# Reading a nanobody interface on the phosphocarrier protein NPr

The target is NPr, a small phosphocarrier protein from Alphaproteobacteria. The site lies mainly on its β-strands, including the one nearest the N-terminus, and the binder is a nanobody (VHH). None of these nanobodies has been made or assayed, so all structures and outcomes are computed predictions.

Target sequence: MQDTYSERFEIINEKGLHARAAAKLVETVERYDATAEIFKDGLQACGNSIMGLLMLAASRGTFIDVNTNGNQAKDLSEAIGVLIAARFGEDF

Starting nanobody: DVQLVESGGGLVQPGGSLRLSCAASGFTINDYTQSWFRQAPGKEREFIGAILRNGDSTYYADSEKGRFTISRDNSKNTLYLQMNSLRPEDTAVYYCAAARRGLVYDEETYQYWGQGTLVTVSS

Folding the sequences together gives this model.
């Protein structure tokens, strides 16, 4: 049985999950032996799809639910949390 | 106070069906991953399956594919386990549990647990 890890994150950067942030999220997901499914308000996106992530419209102050699955499910979830807390590398 | 209360257990014949309920109070269930576990006499507690928050994605132990279905009703704040084609080896105390985060199959992930409801499958 592969690992499944679930956690909720708050979007804290000013521009939210826009194109550059989504690209960084995809890059992070692709570093791990795991996949991510990301949910907001009944919408779902694969963690390796920039267009899917953009369609979530995850703005500052909103929450996303992240389910990771695979050998590094916990590691990927933690890496996503670090990326979000760092505002996707943005100053605001 | 957070509380989970299981109900619906009882005696059922092999081949029968049973639906368990887990009523939650003190929190809104769609903010949590909820799961069902069971513990047969003399055995370790084992994971049956879980329903993840938002989107209602479900995840089942490999051993339980096809016979058991997890669902929930957010308006009643209640989790369900539909069990079909029951066998004597399904005899166990069934528990529901809830967690905000963590590995879904790991019982140590879950912060809140019900008291359990006994299911006996016997002719």
């Amino acid at each position: 049985m592969q690992d499944t890890y679930s956690e909720r994150f708050e979007i804290i950067n000013e521009k939210g999950l826009h194109a550059r942030a989504a690209a960084k999220l995809v890059e992070t997901v692709e570093r791990y032996d795991a996949t991510a499914e990301i949910f907001k308000d009944g919408l779902q996106a694969c963690g390796n799809s920039i267009m899917g992530l953009l369609m979530l419209a995850a703005s500052r102050g909103t929450f996303i639910d992240v389910n990771t699955n695979g050998n590094q499910a916990k590691d990927l979830s933690e890496a996503i949390g670090v990326l979000i807390a760092a505002r996707f590398g943005e100053d605001f | 106070d957070v509380q989970l209360v299981e109900s619906g257990g009882g005696l059922v014949q092999p081949g029968g069906s049973l639906r368990l309920s887990c009523a939650a109070s003190g929190f809104t269930i769609n903010d949590y991953t909820q799961s069902w576990f069971r513990q047969a006499p003399g055995k370790e507690r084992e994971f049956i399956g879980a329903i993840l928050r938002n989107g209602d994605s479900t995840y089942y132990a490999d051993s339980e594919k096809g016979r058991f279905t997890i669902s929930r009703d957010n308006s009643k704040n209640t989790l369900y386990l539909q069990m079909n084609s029951l066998r004597p080896e399904d005899t166990a105390v069934y528990y529901c549990a809830a967690a905000r985060r963590g590995l879904v199959y790991d019982e140590e992930t879950y912060q809140y647990w019900g008291q359990g409801t006994l299911v006996t499958v016997s002719s």

Residues are numbered sequentially along each chain, not by an antibody scheme. Each mutant is built on the best design so far and compared with it.

## CDR3 and the target's first strand

The first substitution, G102F, puts an aromatic ring on CDR3's Gly102, whose backbone hydrogen-bonds to that of the target's Ser6. The mutant ranks far worse and cannot be placed reliably on NPr. Paired backbones sit close together, probably leaving no room for the ring.

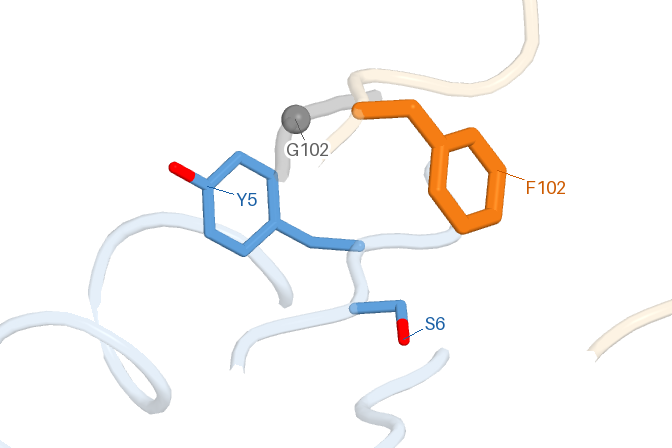
G102F beside the target's Tyr5 and Ser6, with the old side chain in gray, the new one in orange and target residues in blue. The close-ups each come from a single predicted structure, whose polar contacts are dashed; the text follows the consensus of the predictions, so the two can differ.

Next door, R101A shortens an arginine that lies against the target's Glu7 and forms a salt bridge with it. The prediction comes out about level, and the arginine stays. Alanine still touches Glu7, though the binder's Tyr59 loses its contacts with the target's Met1 and Gln2. The salt bridge seems to add little, as is common for charge pairs exposed to water.

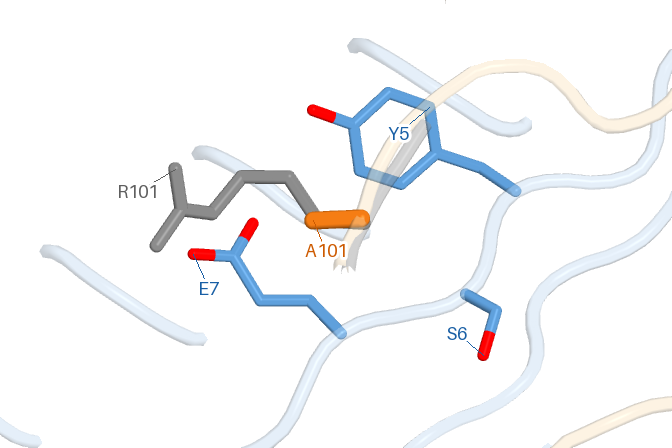
R101A with the target's Tyr5, Ser6 and Glu7.

## CDR2 and CDR3 across the sheet

In CDR2, Asn54 rests on the target's Asp65 and hydrogen-bonds to it. N54R offers that acid a positive partner, and it comes out far behind in the prediction. No dependable binding pose emerges, which suggests that arginine's length outweighs any benefit from its charge.

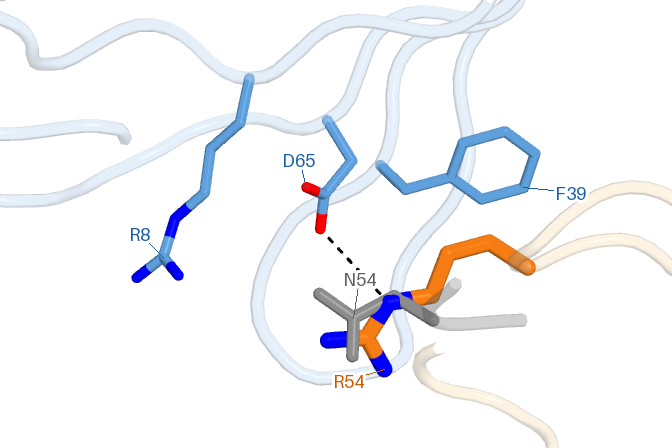
N54R near the target's Arg8, Phe39 and Asp65.

V104D places an acid where the binder's Val104 pairs backbones with the target's Thr4 and packs against it. This mutant ranks much worse, with its position on NPr unresolved. Valine favors an extended strand and offers a nonpolar surface, and aspartate probably gives up both advantages.

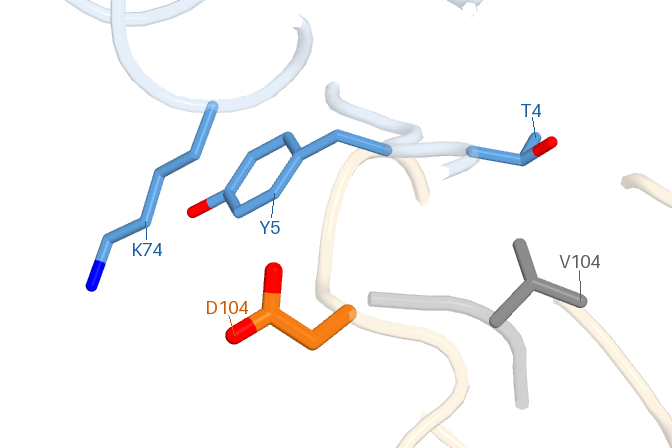
V104D, laid onto the earlier design's pose, with the target's Thr4, Tyr5 and Lys74.

G102T tries a medium-sized, strand-friendly residue in place of the glycine paired with the target's Ser6. It ranks worse, again without a trustworthy pose. The setback is smaller than with phenylalanine, consistent with a tight spot where the penalty grows with size.

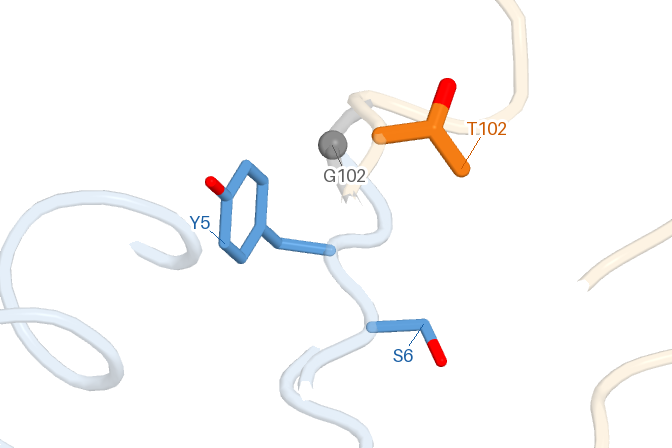
G102T next to the target's Tyr5 and Ser6.

CDR2's Gly55 has no consistent contact with NPr, and G55V gives it a branched side chain. The ranking hardly moves, so the starting design remains the best so far. Valine reaches the target's Phe39, but the binder's Asp31 loses its salt bridge to the target's Arg8, and the binder's Arg53 stops packing against the target's Asp65. Gain and loss may simply cancel.

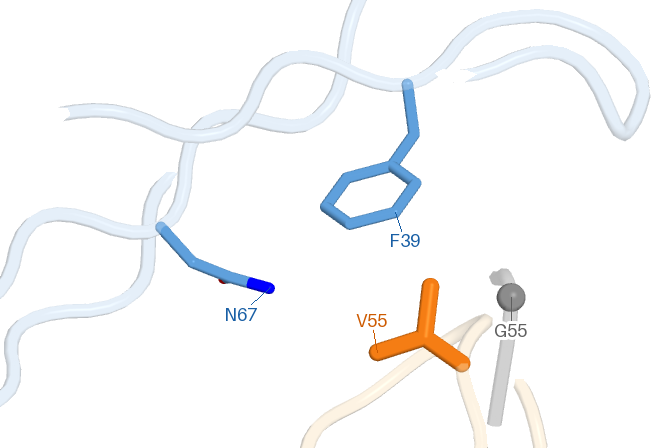
G55V with the target's Phe39 and Asn67.

The binder's Arg53 lies against the target's Asp65 and Arg8, salt-bridging the first while sitting close to the like charge of the second. R53D reverses its charge. The mutant falls far behind in the prediction and yields no reliable complex. Repulsion from Asp65 and lost packing plausibly outweigh any attraction to Arg8.

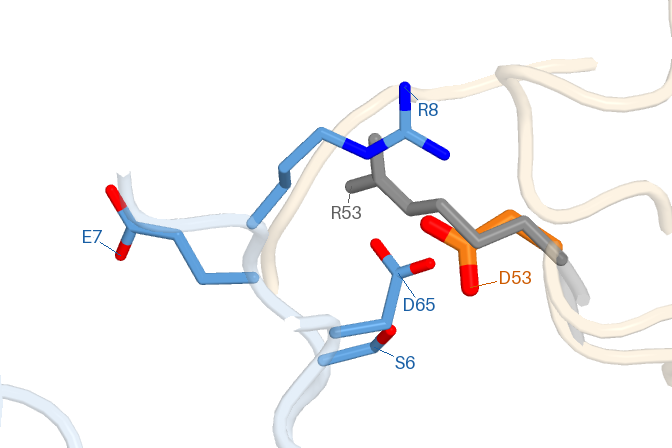
R53D, laid onto the earlier design's pose, with the target's Ser6, Glu7, Arg8 and Asp65.

N54G removes the side chain that touches and hydrogen-bonds to the target's Asp65. It comes out ahead in the prediction and becomes the best design so far. Glycine only grazes the target's Phe39 and Asp65, so the contacts do not explain the gain. It may relieve crowding or let the loop turn more comfortably.

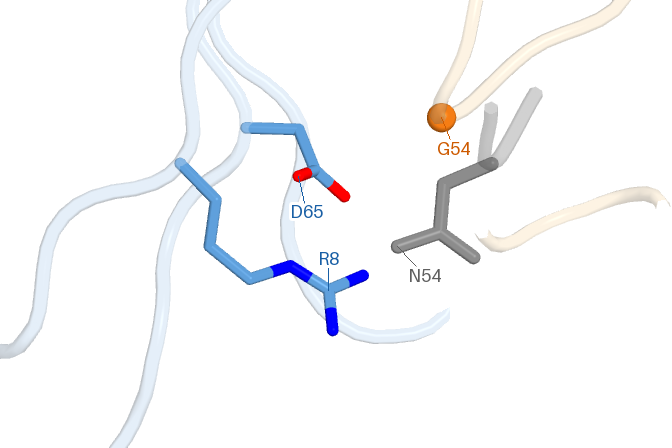
N54G beside the target's Arg8 and Asp65.

## Side chains near the target's Phe39 and Tyr5

Working from that design, G54T replaces the lightly touching glycine with threonine. The result ranks worse, even though threonine packs against the target's Phe39 and Asp65. Closer contact may come at the price of a strained loop.

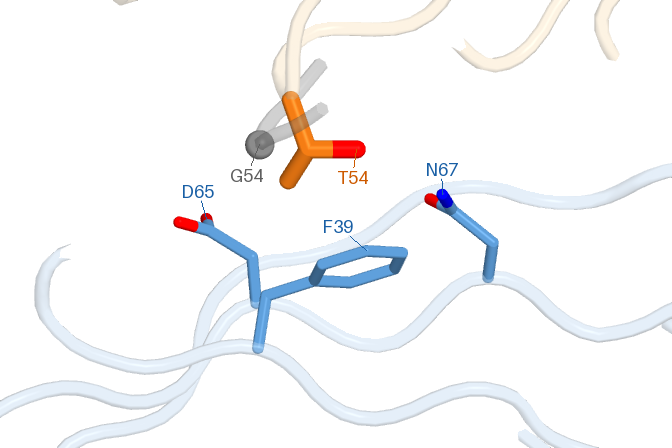
G54T among the target's Phe39, Asp65 and Asn67.

CDR3's Leu103 leans on the target's Asp3 and Tyr5, and L103T makes it shorter and more polar. This mutant comes out behind in the prediction. Threonine merely brushes the target's Thr4 and Tyr5, suggesting that leucine's nonpolar reach toward the aromatic ring matters.

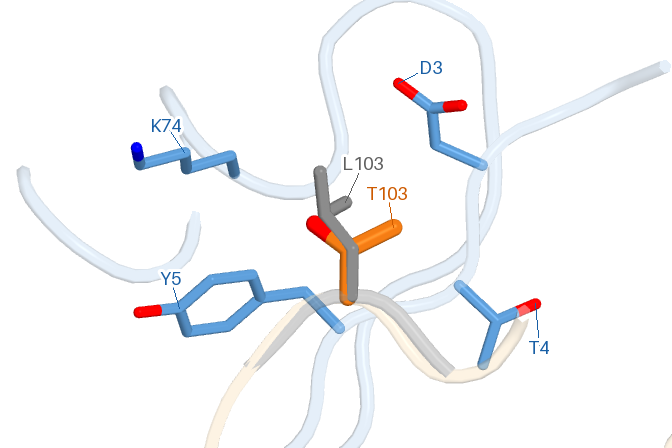
L103T with the target's Asp3, Thr4, Tyr5 and Lys74.

G54M puts a long, flexible side chain where glycine skims the target's Phe39 and Asp65. It ranks far worse and has no convincing pose. Taken with the arginine and threonine results, this points to limited room at binder position 54, whatever the polarity.

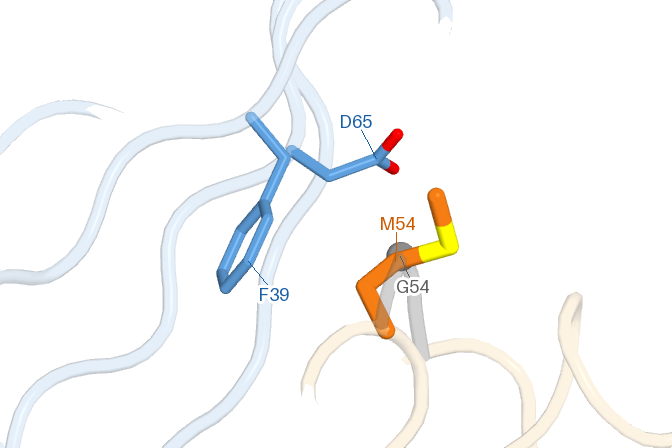
G54M near the target's Phe39 and Asp65.

With L103P, proline replaces the leucine resting on the target's Asp3 and Tyr5. The prediction puts it far behind, and the docking becomes uncertain. Proline restricts the backbone, so it could distort the strand pairing made by the binder's Gly102 and Val104 on either side.

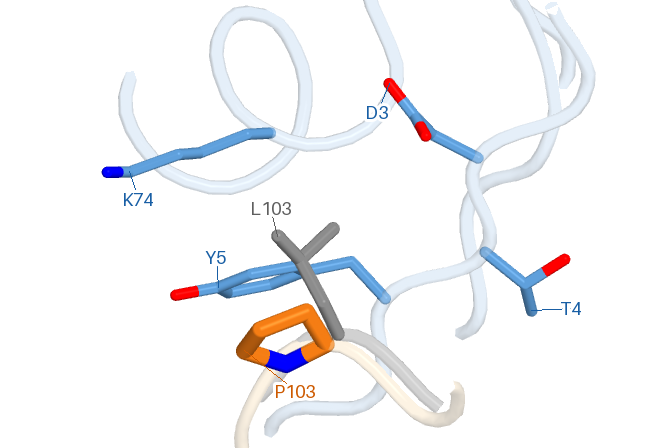
L103P alongside the target's Asp3, Thr4, Tyr5 and Lys74.

L103N trades the same leucine, against the same target residues, for a polar side chain of similar shape. It ranks much worse, with no settled placement on NPr. Shape alone appears insufficient: an amide is costly to pull out of water, and asparagine suits strands less well than threonine does.

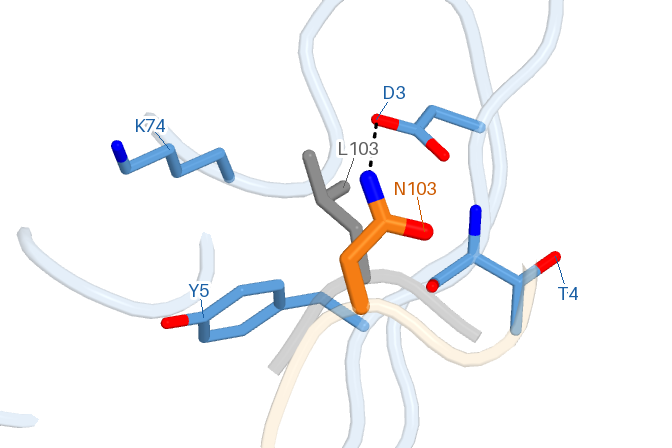
L103N facing the target's Asp3, Thr4, Tyr5 and Lys74.

## CDR2 beside the target's Asn67 and Arg8

The binder's Leu52 sits against the target's Asn67, and L52Y enlarges it to an aromatic ring. The mutant lands far behind in the prediction. There is no reliable pose to inspect, but crowding against the sheet is a reasonable guess.

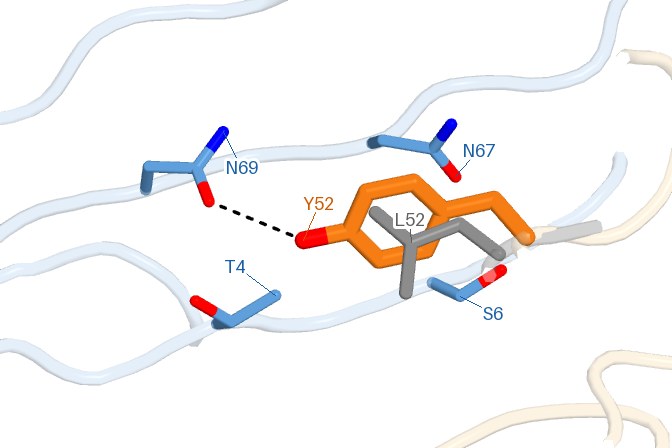
L52Y with the target's Thr4, Ser6, Asn67 and Asn69.

R53F substitutes a neutral ring for the arginine that salt-bridges the target's Asp65 and presses on its Arg8. It ranks about the same and is not carried forward. Phenylalanine spreads across the target's Ser6, Glu7, Arg8 and Asp65. Broader packing and relief from like-charge repulsion may repay the lost salt bridge, a trade the short, acidic aspartate apparently cannot make.

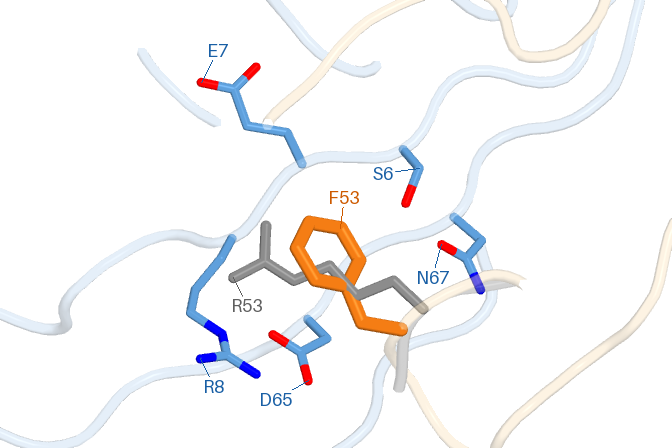
R53F beside the target's Ser6, Glu7, Arg8, Asp65 and Asn67.

## Along the target's N-terminal segment

CDR3's Tyr105 contacts the target's Met1 and Asp3 and hydrogen-bonds to the latter. Y105R replaces it with a positive side chain. This mutant ranks far better, and the substitution joins N54G in the best design so far. Arginine forms a salt bridge with the target's Asp3, hydrogen-bonds to its Gln2 backbone and still touches Met1. Meanwhile, the binder's Leu103 gains contact with the target's Lys74, and the binder's Tyr59 gives up its own bond to Gln2. Charge pairing with Asp3 is the likeliest source of the improvement.

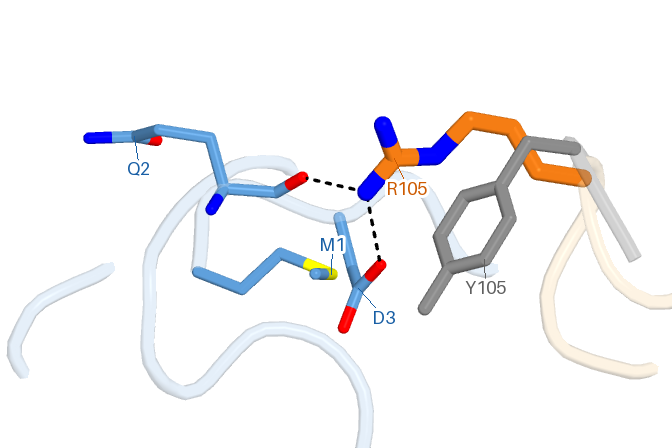
Y105R with the target's Met1, Gln2 and Asp3.

In CDR1, Thr33 only just reaches the target's Ser6, and T33N exchanges it for asparagine. The mutant comes out ahead in the prediction, so this substitution is kept too. Asn33 hydrogen-bonds to Ser6, probably because its amide extends farther than threonine's hydroxyl. The gain comes even though the binder's Arg105 loses its contacts with the target's Met1 and Gln2.

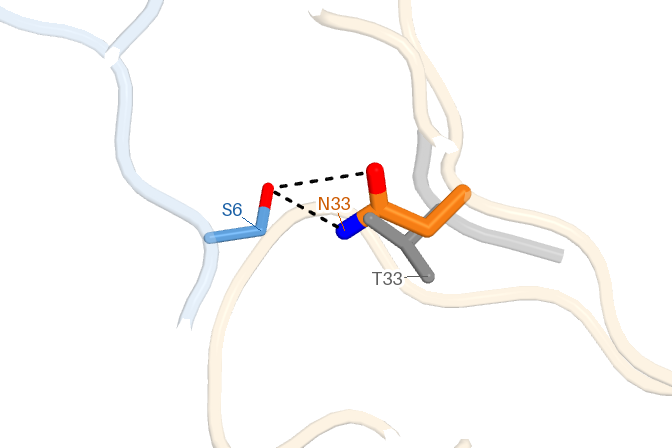
T33N next to the target's Ser6.

L103P is then applied to this updated design, where the leucine still lies against the target's Asp3 and Tyr5. It ranks far worse and gives no dependable pose. The gains elsewhere do not appear to make this stretch any more tolerant of proline.

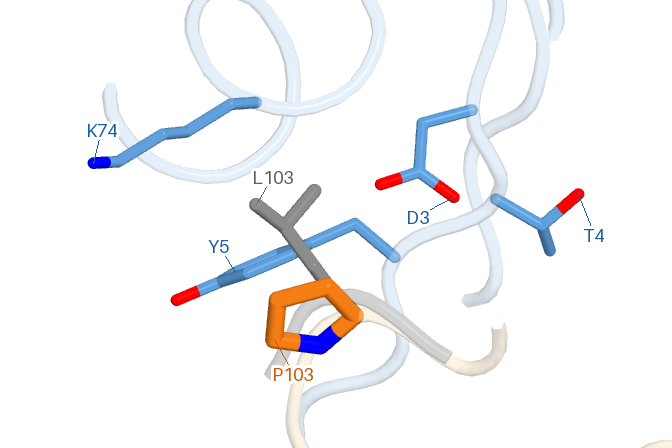
L103P in the updated design, with the target's Asp3, Thr4, Tyr5 and Lys74.

## The whole interface

The best design overall carries T33N, N54G and Y105R. It ranks far better than the start, and its interface is predicted with confidence.

Final nanobody: DVQLVESGGGLVQPGGSLRLSCAASGFTINDYNQSWFRQAPGKEREFIGAILRGGDSTYYADSEKGRFTISRDNSKNTLYLQMNSLRPEDTAVYYCAAARRGLVRDEETYQYWGQGTLVTVSS

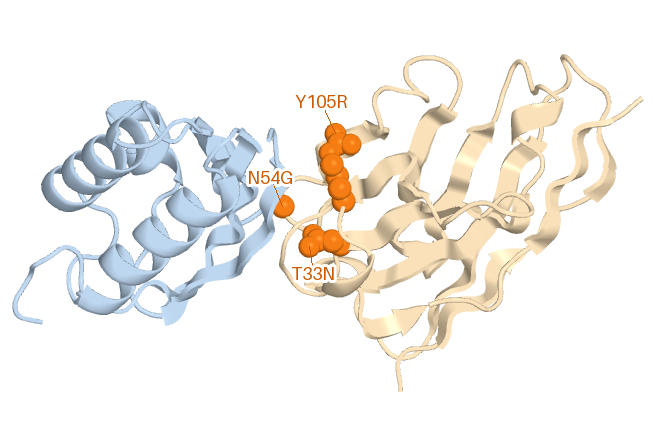
The final complex, with the target in pale blue, the binder in pale orange and side chains that differ from the start as orange spheres.

The predictions favor a CDR3 that pairs with NPr's first strand, with the binder's Gly102 and Val104 bonded to the backbone of the target's Ser6 and Thr4. That stretch does best with glycine at 102, a nonpolar leucine at 103 and a strand-friendly valine at 104. Arginine is preferred at binder position 105, near the target's Asp3, although that salt bridge is not among the final model's clear contacts.

On the other loops, the predictions favor asparagine at 33 to hydrogen-bond with the target's Ser6, leucine at 52 against the target's Asn67, and glycine at 54, whose backbone bonds to Asn67 in the final model. The binder's Tyr59, never varied, contacts the target's Thr4 and Asn69. Binder position 53 accepts a large side chain, either arginine or phenylalanine, while 101 tolerates alanine and 55 tolerates valine.

The changes to avoid in the binder, according to these predictions, are added bulk at 52, 54 or 102, aspartate at 53 or 104, and proline or a small polar residue at 103.